The target is large ribosomal subunit protein bL9 from Candidatus Kaiserbacteria.

Target sequence: MQVILLRDVTGIGQKGSVKNVSDGHALNYLIPNRLVEMATPEKIKEYEKQKADDAAAAAQKEKEWTELAKHIDGKKIEMKANAGKQGHLYEKISGGHIATAIREQLKITIPPDAVAPKMSIKEIGEWPVEIKLGIHKATIIVTVKS

Starting minibinder sequence: SSREELEALNKALFKAYRDFIDAVENYRNEVEYNGGEEEVEEADEIAEELERVARKVLVRAVHRIEELKEEAQ

Structure prediction before any mutation:
């Protein structure tokens, strides 16, 4: 019979896969132990539809990010910060601060983690900052002034 | 138009910058995978210098393009 794996099962397959197993093995071991469920034609159809819907949603999201990356690439923002006489900032500017400035100045919403977590600006000046949207990248110039 | 050509050049410069930074990261990763501790440290120093120079050059080029766009108005 066909079954849908509820979890990874060594020697059978991974969680969420549809596999053919012997009726005895399924009815006497796999189903009672909640390792699989019976893959009725109806459940297989629902599984396939869910996969198709998920793939379509992912493709649409990637298309949206491609267009956003093209739009934001090469844009500039300005940020004011307090600096010492050598231009070192008293407090570093993080990716979250940059994402907020992008939202406010460019009217574009990006996830806070679209700017690399390790990204920080510690001095006044002009800094190219990478924005990652899915598999796409854009670069903006952040001008930090005191 | 001259302005449109300058905008296309600007986009090409940002793409070239990203491609260069990606290449530097690939170099770093290859040495980390295949190299010893001293080789990794040297690769990090080289990568940092390359990234610093690339940043300075990009900023200068962007400023020059902006000046040319203003002159084209």
């Amino acid at each position: 019979m066909q079954v849908i794996l509820l979890r990874d099962v060594t020697g059978i397959g991974q969680k969420g896969s549809v596999k053919n197993v012997s009726d005895g093995h399924a009815l006497n071991y796999l189903i009672p132990n909640r390792l699989v469920e019976m893959a009725t034609p109806e459940k297989i159809k629902e599984y396939e539809k869910q996969k198709a819907d998920d793939a379509a949603a992912a493709a649409q999201k990637e298309k949206e990010w491609t267009e956003l990356a093209k739009h934001i690439d090469g844009k500039k923002i300005e940020m004011k910060a307090n600096a010492g006489k050598q231009g070192h900032l008293y407090e570093k500017i993080s990716g979250g601060h940059i994402a907020t400035a992008i939202r406010e100045q460019l009217k574009i919403t990006i996830p806070p983690d679209a700017v690399a977590p390790k990204m920080s600006i510690k001095e006044i000046g002009e800094w190219p900052v990478e924005i990652k949207l899915g598999i796409h990248k854009a670069t903006i110039i952040v001008t930090v002034k005191s | 138009s001259s302005r449109e050509e300058l905008e296309a050049l600007n986009k090409a410069l940002f793409k070239a910058y990203r491609d260069f930074i990606d290449a530097v990261e690939n170099y770093r990763n290859e040495v980390e995978y295949n190299g010893g501790e001293e080789e990794v440290e040297e690769a990090d120093e080289i990568a940092e210098e390359l990234e610093r120079v690339a940043r300075k050059v990009l900023v200068r080029a962007v400023h020059r393009i902006e000046e040319l766009k203003e002159e084209a108005q």

All structures and effects on binding described here are predicted by computation, and none is measured in the laboratory.

The first step mutates the binder's arginine 55 to leucine and glutamate 66 to lysine, both in its second helix. Arg55 rests against the target's Trp127 and Pro128, and Glu66 forms a salt bridge with target Lys76. Computed binding drops sharply, and no reliable complex emerges. Placing a positive charge beside Lys76 may contribute, but the two effects cannot be separated.

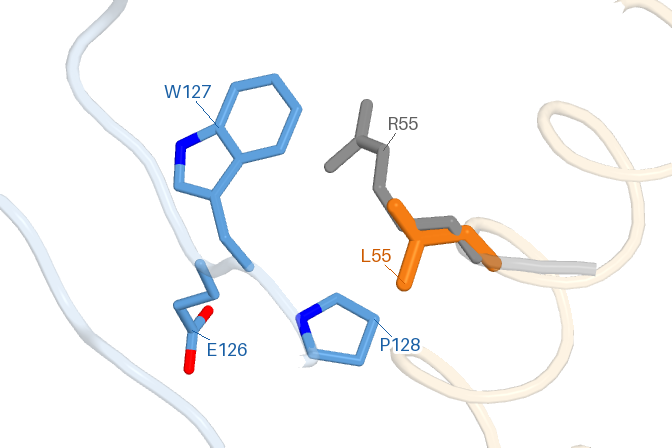
Arginine 55 to leucine, overlaid on the earlier pose near Glu126, Trp127 and Pro128, with the old side chain gray, the new one orange and target residues blue. Throughout, dashed lines are the polar contacts of just the one model drawn; some don't hold up in repeat predictions, and the text doesn't count them.

Step 2 changes phenylalanine 14 to alanine and arginine 55 to phenylalanine. Phe14, in the binder's first helix, covers target Gly74, Thr139 and Ile141, while Arg55 lies on Trp127 and Pro128. The result is a large predicted loss, with the binder's placement uncertain. Alanine probably leaves a nonpolar patch uncovered, though removing the arginine could matter as much.

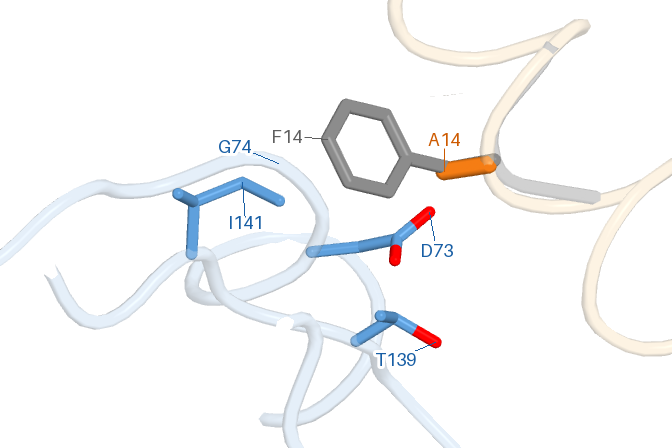
Phenylalanine 14 to alanine, overlaid on the earlier pose near target Gly74, Thr139 and Ile141.

Step 3 takes phenylalanine 14 to leucine and tyrosine 17 to serine. Their rings sit on either side of target Thr139, with Tyr17 also touching Pro128. The pair is computed to be strongly unfavorable and gives no dependable pose. Shrinking both neighbors at once may remove too much packing surface.

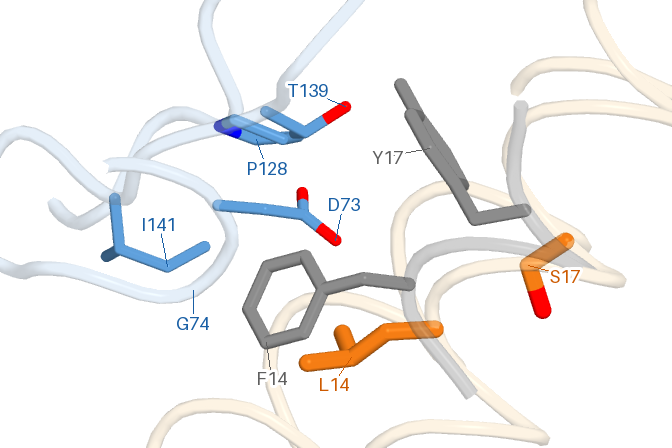
Phenylalanine 14 to leucine and tyrosine 17 to serine, overlaid on the earlier pose near target Pro128, Thr139 and Ile141.

In step 4, arginine 18 to lysine accompanies arginine 55 to tryptophan. Arg18 pairs with target Asp73 and leans on Lys137, and Arg55 contacts Trp127 and Pro128. This variant is far inferior by the score and cannot be placed confidently. Lysine keeps the charge at 18 but has less reach, while tryptophan makes 55 neutral and rigid; either could be responsible.

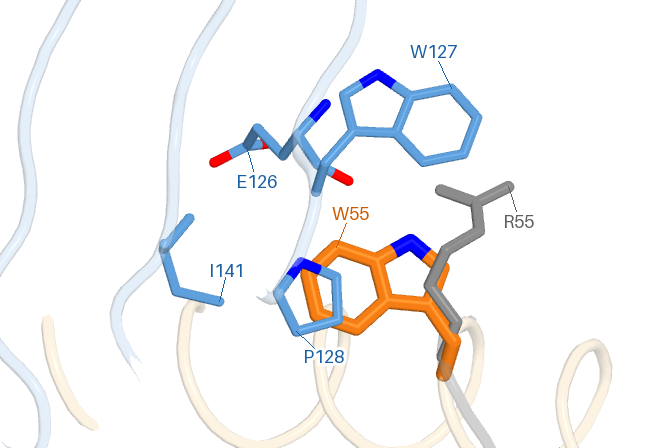
Arginine 55 to tryptophan, overlaid on the earlier pose near target Glu126, Trp127 and Pro128.

Step 5 mutates arginine 55 to lysine and leucine 58 to arginine, a helical turn apart and both in contact with target Pro128. Computed binding goes down steeply, leaving no trustworthy interface. A charged group at 58 is plausibly a poor partner for the nonpolar proline ring, although the lysine may share the blame.

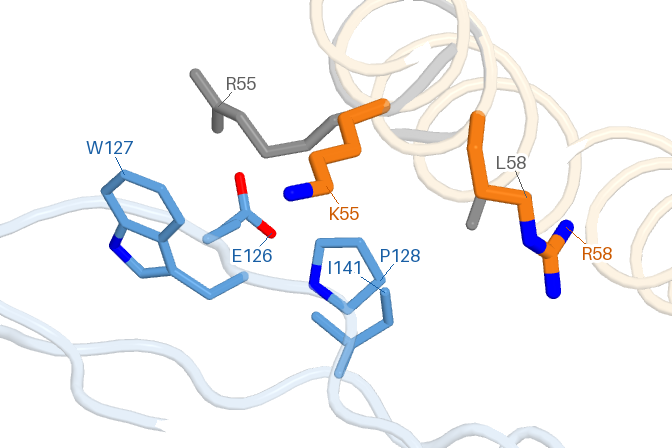
Arginine 55 to lysine and leucine 58 to arginine, overlaid on the earlier pose near target Trp127 and Pro128.

Step 6 combines phenylalanine 14 to tyrosine with arginine 18 to asparagine. Phe14 lies over target Gly74, Thr139 and Ile141, and Arg18 bridges to Asp73. A large predicted loss follows, and the binding mode is unresolved. Asparagine cannot form the salt bridge, and tyrosine's hydroxyl may be awkward to bury.

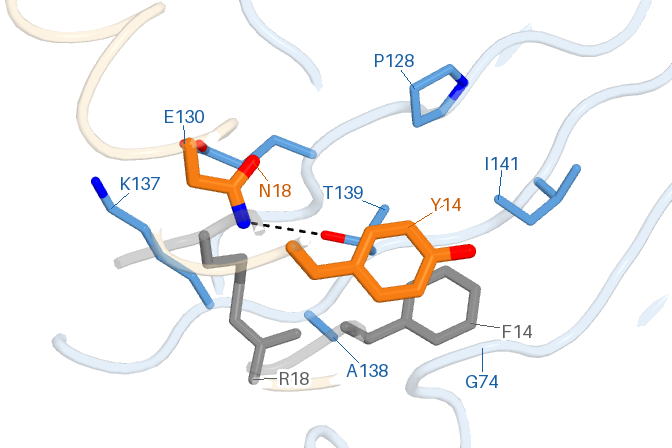
Phenylalanine 14 to tyrosine and arginine 18 to asparagine, with target Gly74, Lys137, Thr139 and Ile141.

Step 7 changes valine 59 to isoleucine in the binder's second helix, where Val59 touches target Glu126. Computed binding goes up, making this the best design so far. Ile59 keeps that contact and also reaches target Ile141. Its extra carbon probably extends nonpolar packing while preserving valine's branched shape.

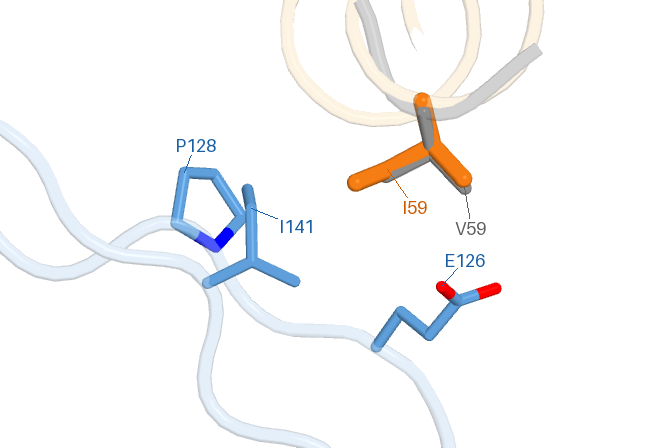
Valine 59 to isoleucine, with target Glu126, Pro128 and Ile141.

Step 8, built on the Ile59 design, mutates arginine 55 to tyrosine. Here Arg55 hydrogen bonds to the backbone of target Glu126 as well as lying along Trp127 and Pro128. The mutation is computed to be highly unfavorable, and no convincing pose remains. Since it is made alone, it suggests that a ring cannot stand in for arginine's long, flexible chain and charged tip.

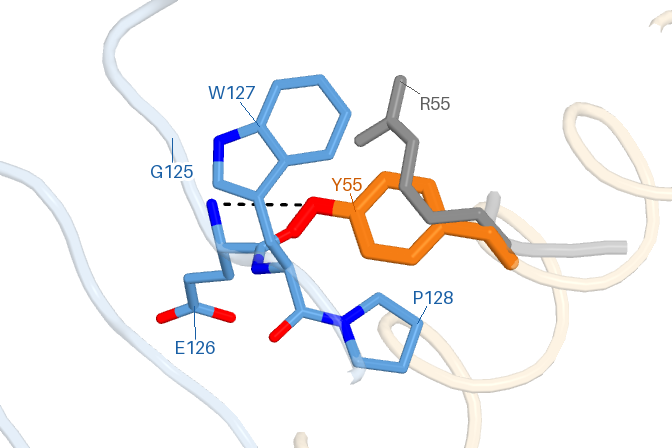
Arginine 55 to tyrosine, with target Glu126, Trp127 and Pro128.

Step 9 introduces phenylalanine 14 to histidine and glutamate 66 to tryptophan. Phe14 covers target Gly74, Thr139 and Ile141, and Glu66 pairs with Lys76. By the score, the variant is much inferior to the best design so far. His14 touches the same residues, but Trp66 merely rests against Lys76, and binder Lys11 loses its hydrogen bond to the Asp73 backbone. The missing salt bridge and the more polar ring are both plausible causes.

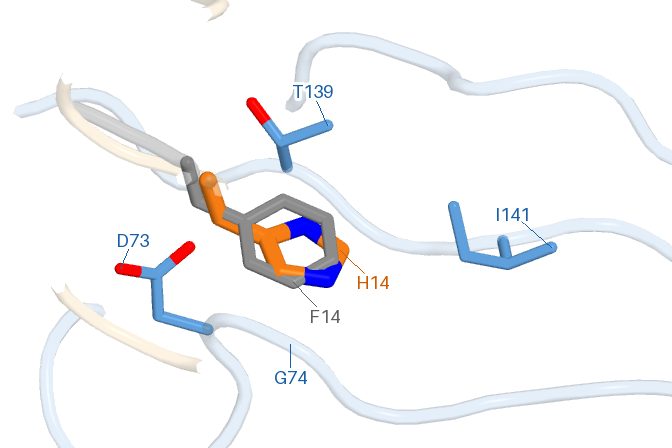
Phenylalanine 14 to histidine, with target Asp73, Gly74, Thr139 and Ile141.

Step 10 alters the same sites, the ring over target Gly74, Thr139 and Ile141 and the partner of Lys76, with phenylalanine 14 to leucine and glutamate 66 to aspartate. There is a predicted gain, and both mutations are carried forward. Leu14 sits against Asp73 and Thr139, and Asp66 preserves the salt bridge, although binder Lys11 loses its bond to the Asp73 backbone. The contacts do not explain the gain or say which mutation supplies it. Leucine's tolerance here points to the loss of Tyr17 as the likelier problem in step 3, though the backgrounds differ.

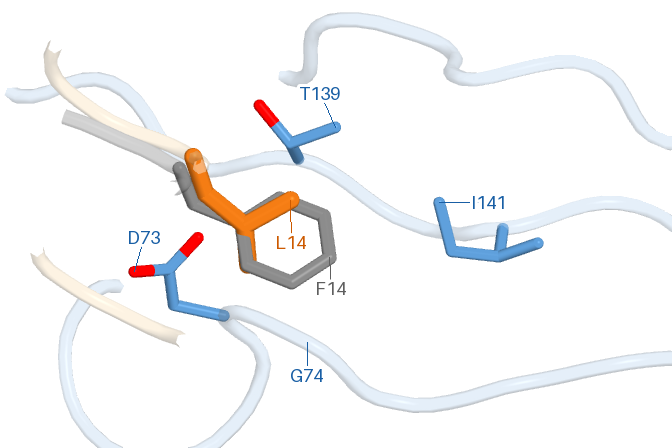
Phenylalanine 14 to leucine, with target Asp73, Gly74, Thr139 and Ile141.

Step 11 makes arginine 18 to valine and aspartate 66 to glutamate. Arg18 now bridges to target Asp73, lies against Lys137 and Ala138 and hydrogen bonds to Thr139, while Asp66 pairs with Lys76. Computed binding falls heavily, and the complex is no longer modelled with confidence. Glutamate served at 66 in earlier designs, so the likelier cause is valine, which is short and cannot make arginine's polar contacts.

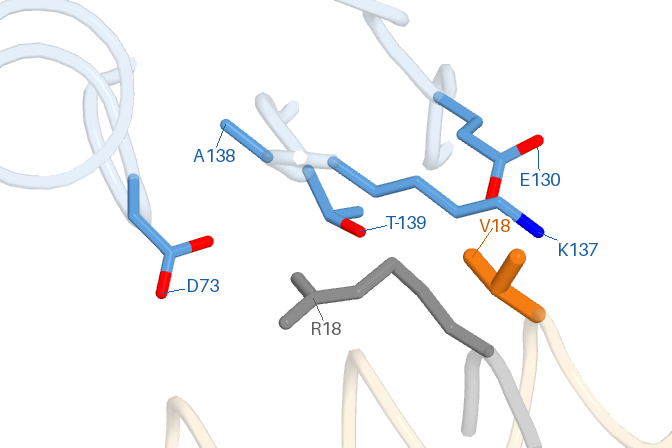
Arginine 18 to valine, with target Asp73, Lys137, Ala138 and Thr139.

Step 12 changes lysine 11 to proline and leucine 58 to isoleucine. Lys11 donates a hydrogen bond to the backbone of target Lys70, and Leu58 rests on Pro128. The combination is computed to be unfavorable. Pro11 only grazes Asp73, and Ile58 has little contact with Pro128. Proline may strain the first helix, and isoleucine's different branching may loosen the packing.

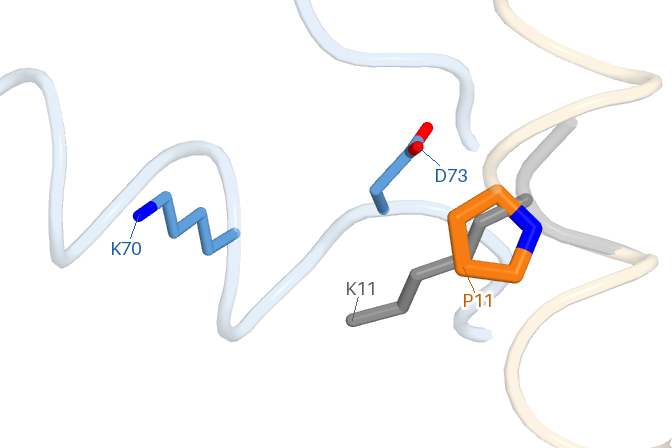
Lysine 11 to proline, with target Lys70 and Asp73.

In step 13 the sole mutation is lysine 11 to alanine, at the residue bonded to the target's Lys70 backbone. Computed binding is essentially unchanged, and the best design so far keeps its lysine. Ala11 just brushes Asp73, so the hydrogen bond appears to be worth little here. The loss in step 12 therefore more likely reflects proline itself or Ile58.

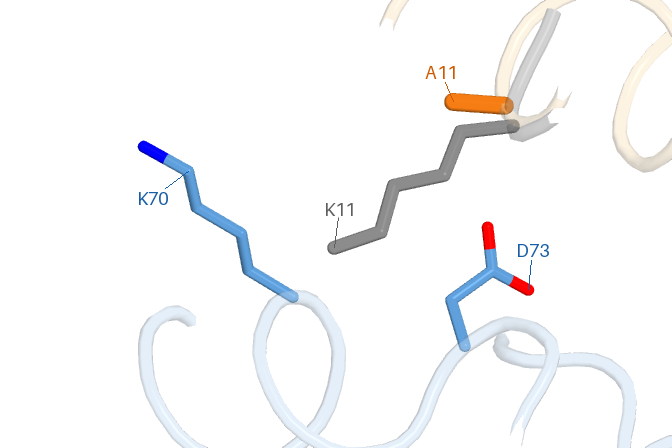
Lysine 11 to alanine, with target Lys70 and Asp73.

Step 14 mutates arginine 55 to lysine, at the side chain that touches target Trp127 and Pro128 and bonds to the Glu126 backbone. The variant is inferior by the score. Lys55 retains the packing and the charge but loses the hydrogen bond. Charge alone thus seems insufficient, and arginine's longer reach and flat guanidinium group probably help.

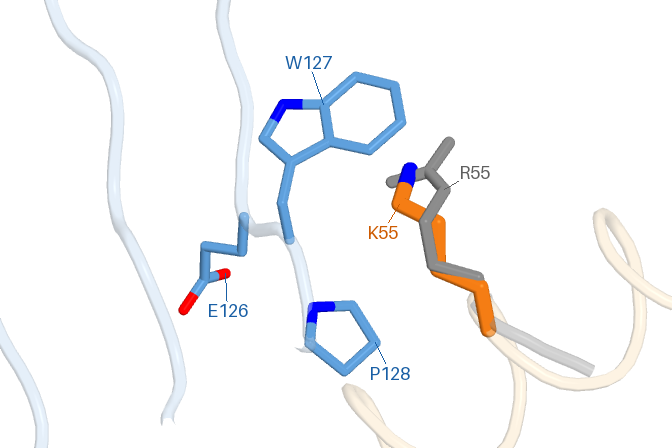
Arginine 55 to lysine, with target Glu126, Trp127 and Pro128.

Step 15 pairs valine 57 to alanine with valine 62 to leucine, both in the second helix. Val57 has no lasting contact with the target, and Val62 only skims its Lys76. The variant is superior by the score and becomes the best design so far. Leu62 settles against target Ile141, Ala57 stays clear of the interface, and binder Lys11 regains its bond to the Asp73 backbone. The added nonpolar contact is a likely contributor, but alanine may also stabilize the helix, and neither mutation is tested alone.

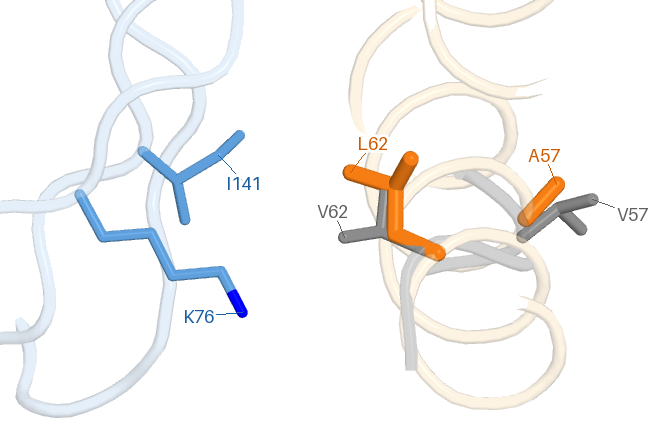
Valine 62 to leucine and valine 57 to alanine, with target Lys76 and Ile141.

Step 16 brings lysine 11 to arginine and leucine 14 to histidine. Lys11 bonds to the backbone at target Lys70 and Asp73, and Leu14 touches Asp73 and Thr139. The predicted loss is large. Arg11 finds no steady partner, His14 lies over Gly74, Thr139 and Ile141, and binder Arg18 gains packing against Thr139. Histidine also features in step 9, which hints that a polar ring suits this patch poorly, although it is never isolated.

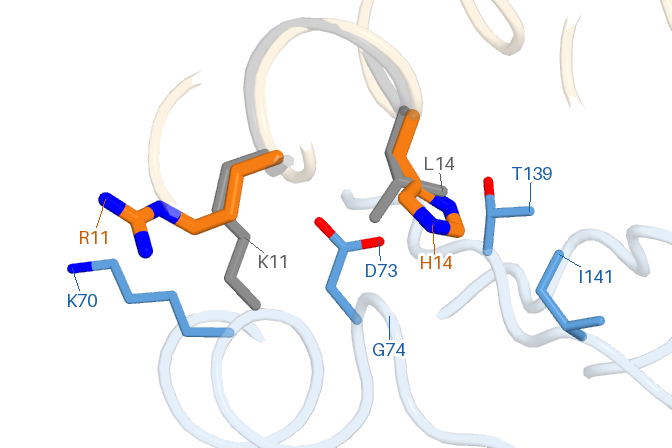
Leucine 14 to histidine and lysine 11 to arginine, with target Lys70, Asp73, Gly74, Thr139 and Ile141.

Step 17 changes arginine 55 to tryptophan, at a position that in this design contacts target Trp127 and Pro128. Computed binding goes far down. Trp55 touches the same residues, so the contacts alone do not account for the result. Losing a positive charge near target Glu126, or forcing in a rigid ring, may be the cost.

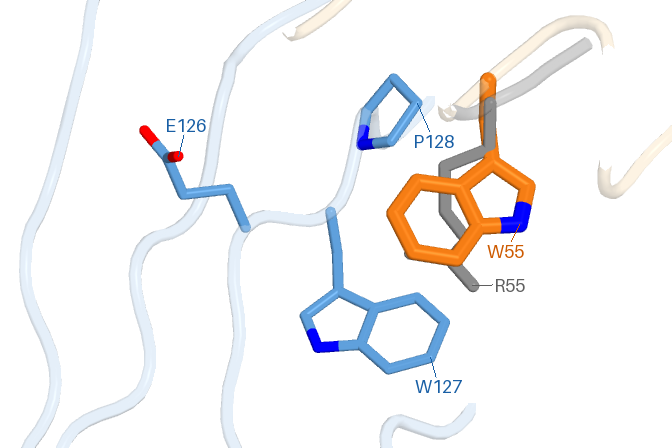
Arginine 55 to tryptophan, with target Glu126, Trp127 and Pro128.

Step 18 mutates lysine 11 to valine and arginine 55 to phenylalanine. Lys11 bonds to the target backbone at Lys70 and Asp73, and Arg55 lies along Trp127 and Pro128. Together the mutations are computed to be very unfavorable. Val11 makes no persistent contact, and Phe55 keeps Pro128 but loses Trp127. Given the earlier tolerance of alanine at 11 and the losses with other rings at 55, phenylalanine is the stronger suspect.

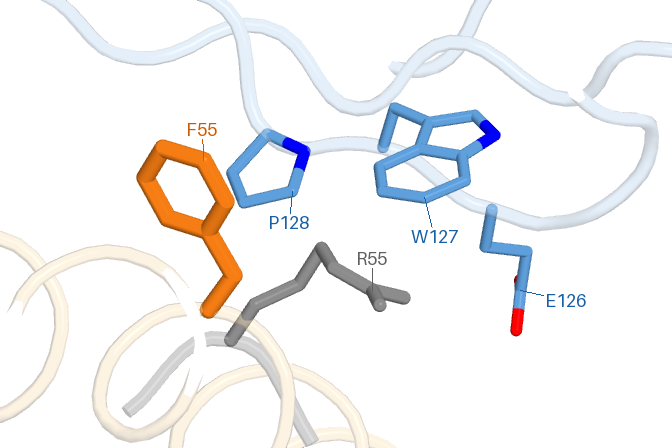
Arginine 55 to phenylalanine, with target Glu126, Trp127 and Pro128.

The best design overall is that of step 15, carrying phenylalanine 14 to leucine, valine 57 to alanine, valine 59 to isoleucine, valine 62 to leucine and glutamate 66 to aspartate. Its predicted binding is far superior to that of the starting design, and its interface is modelled with confidence.

Final minibinder sequence: SSREELEALNKALLKAYRDFIDAVENYRNEVEYNGGEEEVEEADEIAEELERVARKALIRALHRIDELKEEAQ

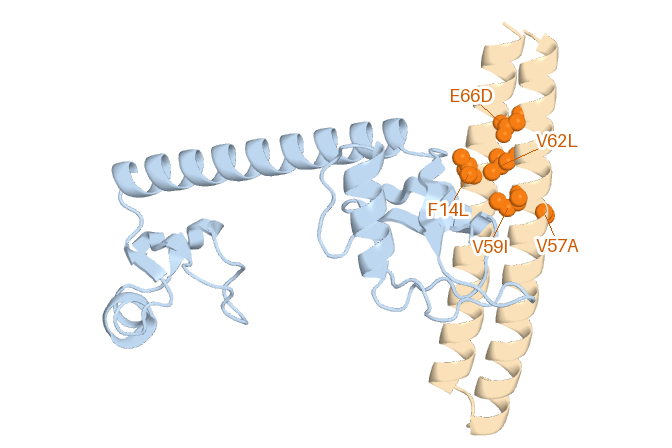
The whole final complex, with the target pale blue, the binder pale orange and side chains that differ from the start as orange spheres.

The predictions favor a binder whose two helices cover the target's strand residues Pro128, Thr139 and Ile141 with largely nonpolar side chains. Leucine at binder position 14 meets Thr139, Tyr17 and Leu58 meet Pro128, and Ile59 and Leu62 reach Ile141. Around this patch they favor arginine at 55 against Trp127 and Pro128, arginine at 18 for Asp73 and Thr139, and an acidic residue at 66 for Lys76. Binder Asp22 pairs with target Lys137 and His63 hydrogen bonds to Glu126, but neither is varied, and Lys11 appears replaceable by alanine.

The clearest thing to avoid is replacing Arg55, since lysine brings a predicted loss and aromatic rings a large one. On the weaker evidence of paired mutations, the predictions also disfavor replacing Arg18, shrinking Tyr17, removing the negative charge at 66, and placing proline at 11, alanine or a polar ring at 14, or arginine or isoleucine at 58.